A binder for the Rap1a/Tai family immunity protein of Enterobacterales faces a surface of mixed chemistry. Helices rich in glycine and alanine lie beside larger hydrophobic side chains, acidic groups and loops with exposed backbone. The problem is to cover the nonpolar parts while giving each buried polar group a partner in place of water.

The target sequence is: MVNGHNILKTMVLTSLLMAFCSGAMAMDGNELYKLGQSYKDKDASAFEAGRYIGYIHGIADVFSNDVFCVPENTRNGQIYDIVYLYLQNNPKDRTKGAAVLTLDSLTEAYPCKRKGN

The starting design, an 81-residue minibinder, is: DNFFDDFFDNYNNEPFGFNGFGSAGSLFFLFGQIAAVADLAQSLRRARARRKDDDDDDDAEYRYLLRLFDRAARRLRERLA

Predicted starting complex, target first:
Amino acid sequence: MVNGHNILKTMVLTSLLMAFCSGAMAMDGNELYKLGQSYKDKDASAFEAGRYIGYIHGIADVFSNDVFCVPENTRNGQIYDIVYLYLQNNPKDRTKGAAVLTLDSLTEAYPCKRKGN
Amino acid sequence: DNFFDDFFDNYNNEPFGFNGFGSAGSLFFLFGQIAAVADLAQSLRRARARRKDDDDDDDAEYRYLLRLFDRAARRLRERLA
């Protein structure tokens, strides 16, 4: 029962994840669009802009070369702008989950060519 | 807020896949990944509730979201390991 520090870290992380998952983290496209507006607006909260960037980048990192395929030398800002533009141009879809919308937009922009050989 | 504007502009101009933030930036991306898993879980629960009919489109949506959630959860576990 070996590493008290690892057990404590696991309990703290589990508690944070449970609190995080209790509803505050379930965003739809409306909330993500608001964060995206803060990302685009000079006078907006840096915290909200950072939330937008972290959310989009986190998804892109997980699913790149799996669900969509980002070409080499693509800049981070291009990723965030593609998602923002999709949200801006598809207001009727903003009631979908934020993660689904992020993936739909990136899949449309960066389809994978993996069609056999 | 010129410092933050300059910071975001510099970061946005870096290539995708570059992780130049160090530990603090890694935490932002980790929280983003956790949030994405939670959002996928919510989308999956809604699709599951709608799946009870004979509609093949609802069943296909449920299976698609299940695959996304499973992949996101596995990759998050790998990152935490």

All structures here are computed, and each verdict on binding is a prediction drawn from the modelled interface rather than a measurement.

Initially, the binder's first helix and following loop set F8, Y11 and F16 against target I53, H57 and their neighbours. Its second helix crosses target Y55 and I59, and its third covers target F63 and D66. Each design is compared with the reference, the best design so far, and its replacements are carried forward only if it improves on that reference.

The first design combines N12M, E14Q and L40T, and my expectation is that it weakens binding. In the reference, binder N12 and E14 pair with the target backbone around N76, while binder L40 lies against target F63 and A99. The variant cannot be placed reliably. Threonine may serve that hydrophobic patch poorly, but the replacements cannot be separated.

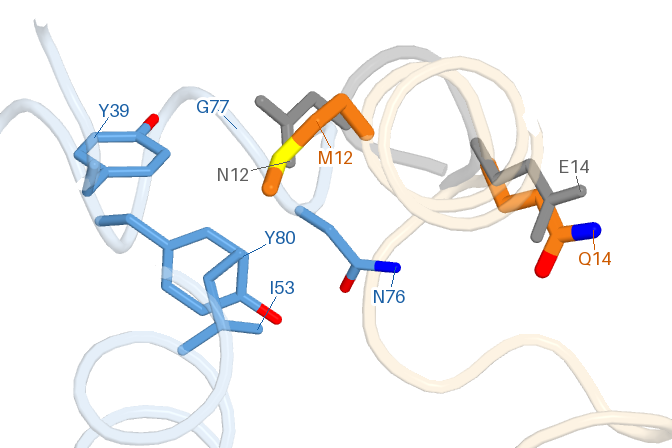
N12M and E14Q near target N76, G77 and Y80, with old side chains in gray, new ones in orange and target residues in blue. Each close-up shows one of several predicted models, with close polar atoms joined by dashes; only those that persist from model to model count as bonds in the text.

Under P15Q and D39W, predicted affinity goes down sharply. Binder P15 only grazes the target, whereas binder D39 hydrogen-bonds to target Y55 and the backbone of M27. No dependable arrangement emerges for the variant. A plausible inference is that a bulky indole cannot stand in for the small carboxylate, although losing proline may also loosen the loop.

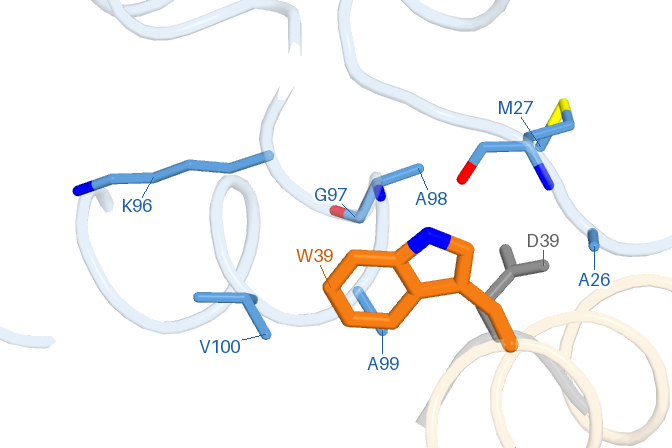
D39W, laid onto the earlier design's pose, near target A26, M27 and A99.

As a variant of the reference, the design with N12A, E14Q and R46A is predicted to bind about equally well. Binder positions 12 and 14 keep their backbone bonds to target N76, which need no particular side chain, and binder R46 is peripheral to begin with. Hydrogen bonds are both gained and lost elsewhere, and the reference stands.

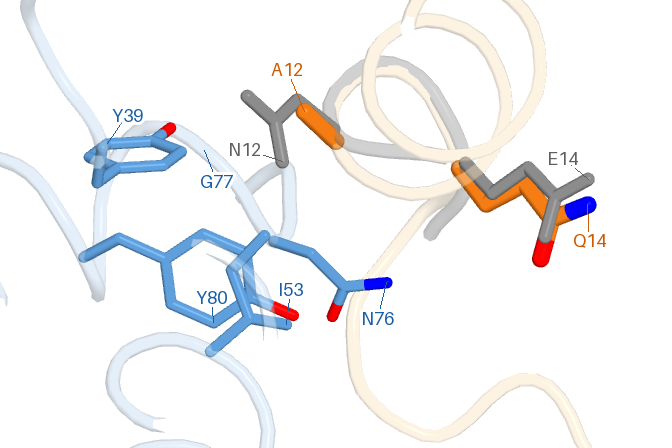
N12A and E14Q beside target N76, G77 and Y80.

The computed result for F16Y with F29W is tighter binding. Binder Y16 stays against target H57, A60 and V70, reaches I79 and adds a hydrogen bond to the A60 backbone. Binder W29 keeps target H57 but gives up G54. Either the hydroxyl or the larger ring could be responsible, and both enter the reference.

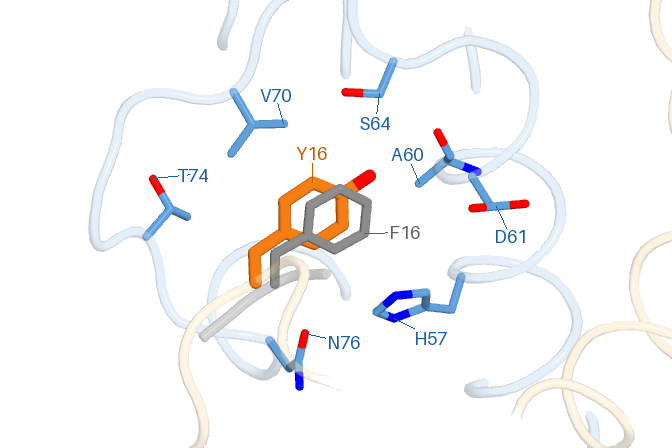
F16Y among target H57, A60, V70 and T74.

Once A38G, L68M and L80F are in the sequence, affinity is expected to be lower. Binder M68 retains the leucine's contacts with target F63 and L103 and adds V67, although binder A72 leaves target F63. Neither G38 nor F80 of the binder engages the target steadily. The contacts explain little, but glycine may destabilize the second helix.

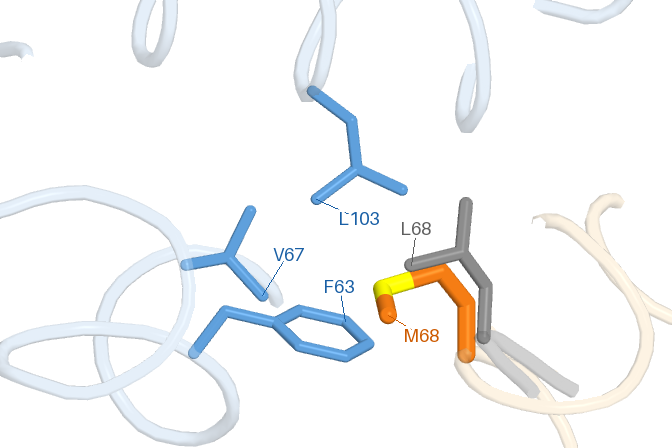
L68M against target F63, V67 and L103.

My prediction is that R71L with A72S weakens binding. Binder R71 forms a salt bridge with target D66 and a hydrogen bond to the backbone of V62. Leucine can make neither and touches only target F63, which binder S72 also meets, as alanine does. The lost polar contacts are the likelier cause.

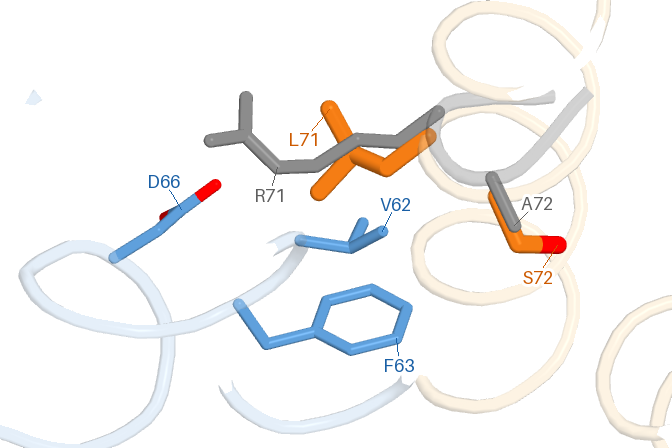
R71L and A72S beside target V62, F63 and D66.

Under F8Y and R67E, modelled affinity goes down. Binder Y8 gains hydrogen bonds to the backbone of target A46 and G50, but binder position 67 loses its salt bridge to target D66, and binder D39 releases target M27. Placing an acid near an acid may be costly, as may stripping water from the new hydroxyl.

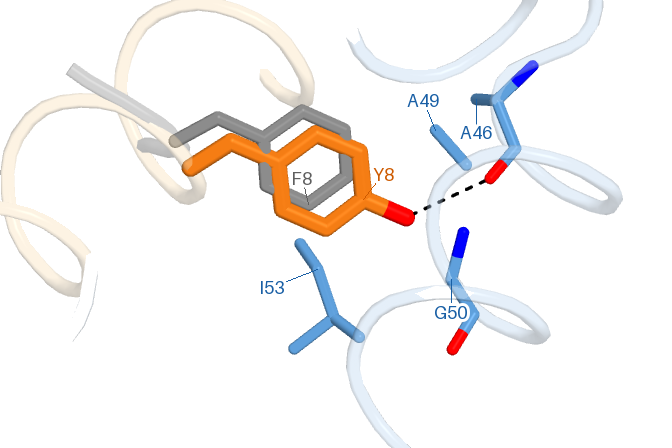
F8Y against target A46, A49, G50 and I53.

As a variant of the reference, the design with Y16F and Q42E is a stronger predicted binder. The restored F16 loses the hydrogen bond to target A60 but occupies much the same site, and binder E42 rests on target A26 as glutamine does. The hydroxyl therefore seems dispensable, though these contacts do not explain the gain. Both replacements are kept.

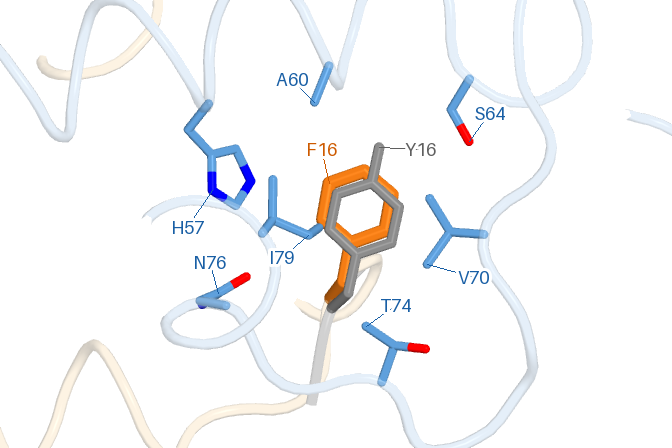
Y16F among target H57, A60, S64, V70 and I79.

For E14T, F28I and R75A, the computation gives essentially unaltered binding. Binder T14 preserves the backbone bonds to target N76, and binder position 28 remains at the margin. Binder A75 still touches target V62 but forfeits the arginine's salt bridge to target D61, which suggests that this bridge matters little or is compensated. The reference is unchanged.

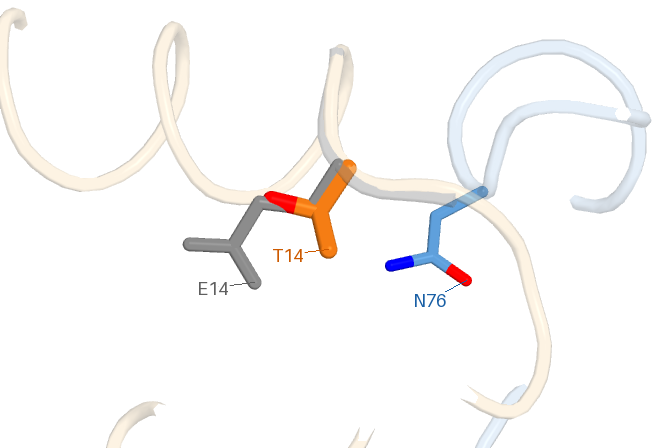
E14T beside target N76.

Once D5R, Y11F and R67Y are in the sequence, predicted affinity is higher. Binder R5 settles against target K42, which aspartate only brushes. Binder F11 keeps target I53 and Y80 and adds packing with H57 and N76, while binder Y67 exchanges the salt bridge to target D66 for a hydrogen bond and packing. Closer surface fit may underlie the gain, and all three pass into the reference.

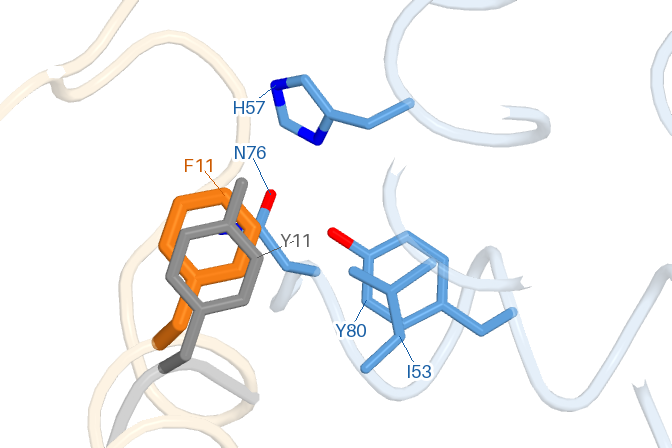
Y11F among target I53, H57, N76 and Y80.

I expect that A35V with D39L weakens binding severely. Binder A35 and D39 both lie against target Y55, and without them the model finds no convincing complex. Leucine cannot reproduce the aspartate's hydrogen bonds, and branched valine suits a helix less well than alanine. A second large loss on replacing D39 implicates that residue, although it has not been changed alone.

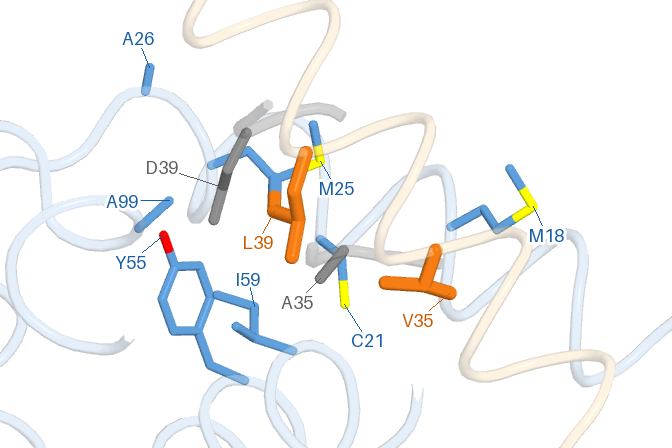
D39L and A35V near target M25, A26, Y55 and I59.

Under F4A and L68G, computed affinity falls steeply. Binder F4 makes only glancing contact with target A46, whereas binder L68 covers target F63 and L103. The variant's position on the target is uncertain. Glycine both removes a hydrophobic side chain and makes a helix more flexible, so L68G is the more probable cause.

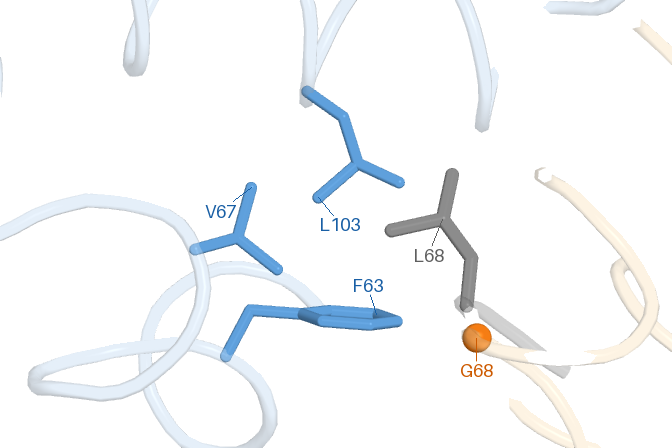
L68G near target F63, V67 and L103.

Relative to the reference, the design with N12A and W29I is predicted to be a stronger binder. Binder A12 keeps the backbone bonds to target N76 and G77 while shedding the asparagine's packing. Binder I29 touches only target H57, where tryptophan also reaches G54, G58 and D61. The contacts do not account for the improvement, though alanine's preference for helices may contribute. Both replacements are carried forward.

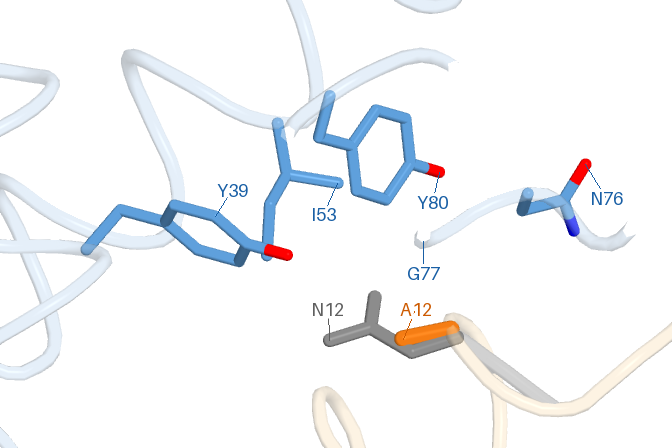
N12A beside target N76, G77 and Y80.

The computed result for F4L, E14Q and A35Q is tighter binding. Binder Q35 keeps the alanine's contact with target Y55, extends to M27 and hydrogen-bonds to the backbone of M25. Binder L4 meets target A46 more fully, and binder Q14 preserves the bonds to target N76. An amide reaching exposed backbone is an attractive explanation, but it is not tested alone, and all three join the reference.

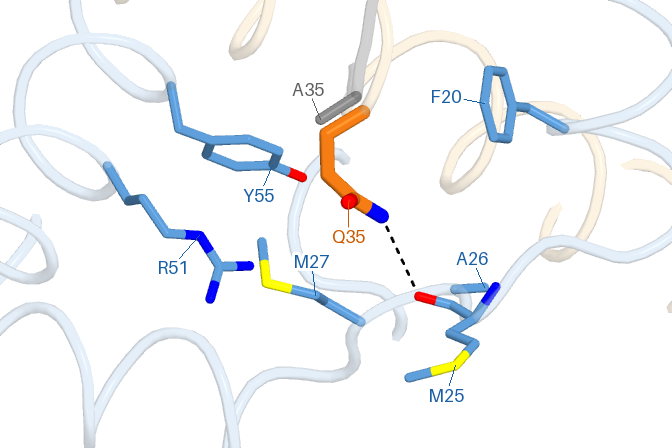
A35Q among target M25, A26, M27 and Y55.

Once A36I and E42S are in the sequence, affinity is expected to be about unchanged. Binder I36 adds target Y55 and G58 to the alanine's contact with I59, while binder S42 largely withdraws from target A26. Salt bridges to target D61 return, but binder A72 loses target F63. These shifts may offset one another, and neither replacement is kept.

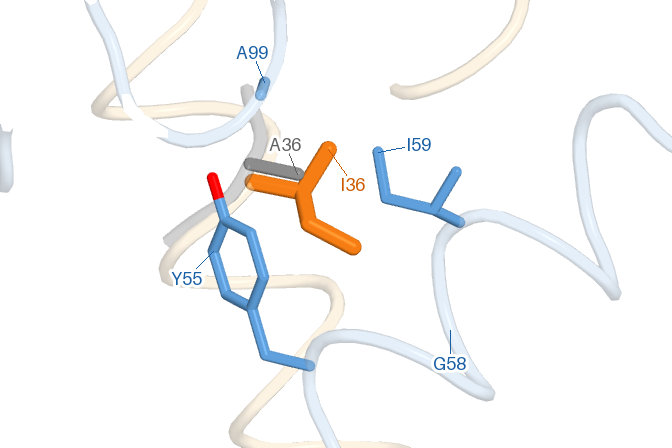
A36I against target Y55, G58 and I59.

My prediction for A36I with R45A is that it leaves binding much the same. Binder position 45 has no lasting contact in either form, and binder I36 again spreads across target Y55, G58 and I59. The same result with a different partner suggests that the extra bulk is tolerated without benefit, and the reference stays.

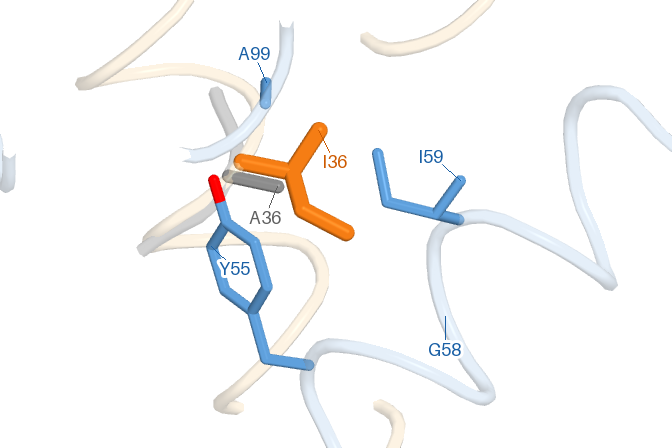
A36I near target Y55, G58, I59 and A99.

Under A12K and E42P, modelled affinity holds steady. Binder K12 adds packing with target Y39 and G77 while retaining the backbone bonds, and binder P42 still lies on target A26. Both positions appear to accept quite different side chains, and the reference is retained.

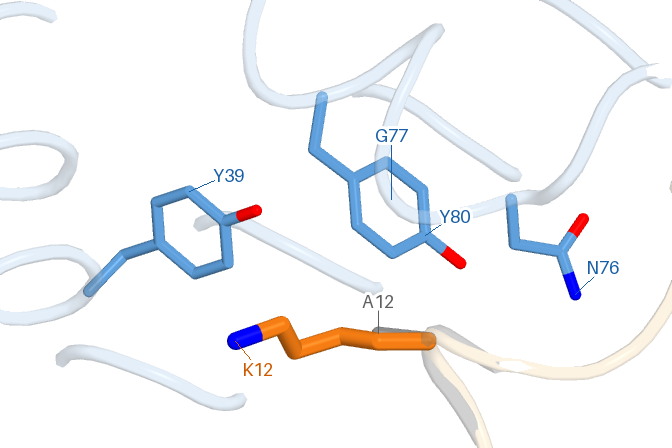
A12K beside target Y39, N76, G77 and Y80.

As a variant of the reference, the design with F8N, N13K and F16Q is a weaker predicted binder. Binder N8 gains a hydrogen bond to the target A46 backbone but leaves G50, and binder position 13 stays peripheral. Binder Q16 keeps its backbone bond to target T74 yet loses the ring's contacts with H57, A60 and S64. Small amides probably cover these surfaces less well than aromatic rings.

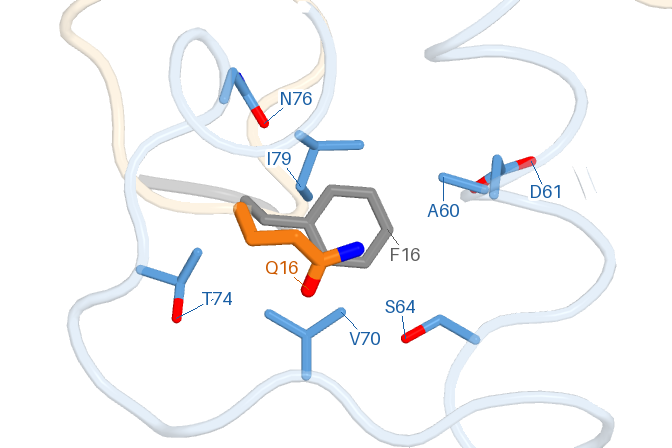
F16Q among target A60, S64, V70, T74 and I79.

The best design overall is thus the one formed by adding F4L, E14Q and A35Q, and it is predicted to bind far better than the start. It also carries D5R, Y11F, N12A, F29I, Q42E and R67Y.

Its sequence is: DNFLRDFFDNFANQPFGFNGFGSAGSLFILFGQIQAVADLAESLRRARARRKDDDDDDDAEYRYLLYLFDRAARRLRERLA

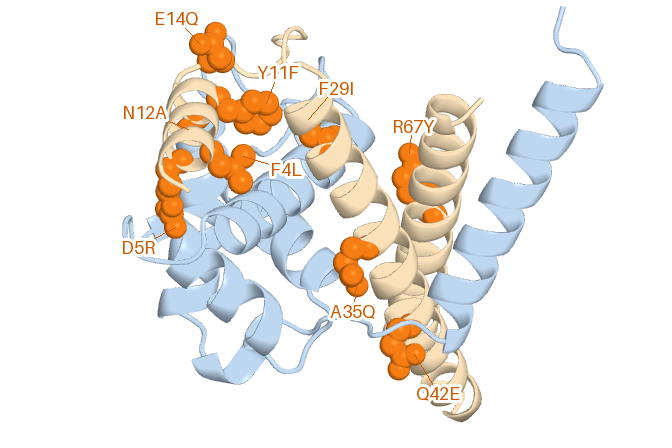
The whole final complex, with the target in pale blue, the binder in pale orange and side chains that differ from the start as orange spheres.

The predictions favor a binder that joins hydrophobic cover to a few well-placed polar groups, although the role of any single position is inferred from combined replacements. On the first helix and loop, they favor phenylalanine at binder positions 8, 11 and 16, over target G50, I53, H57 and A60, and arginine at binder position 5, which in the final model bonds to the target backbone at S38, D41, A44 and S45. Binder positions 12 and 14 grip target N76 through their backbone and allow varied side chains.

On the second helix, the preferred residues are aspartate at 39 and glutamine at 35, facing target Y55 and the backbone from M25 to M27, with isoleucine at 29 and leucine at 40 supplying nonpolar contact. On the third, they are leucine at 68 against target F63 and L103, and arginine at 71 and tyrosine at 67 beside target D66. Extra bulk at binder position 36 and added salt bridges to target D61 bring no evident benefit. The changes to avoid, on these predictions, are hydrophobic replacements of binder D39 or R71, glycine within the helices, an acid facing target D66, and small polar side chains in place of binder F8, F16 or L40.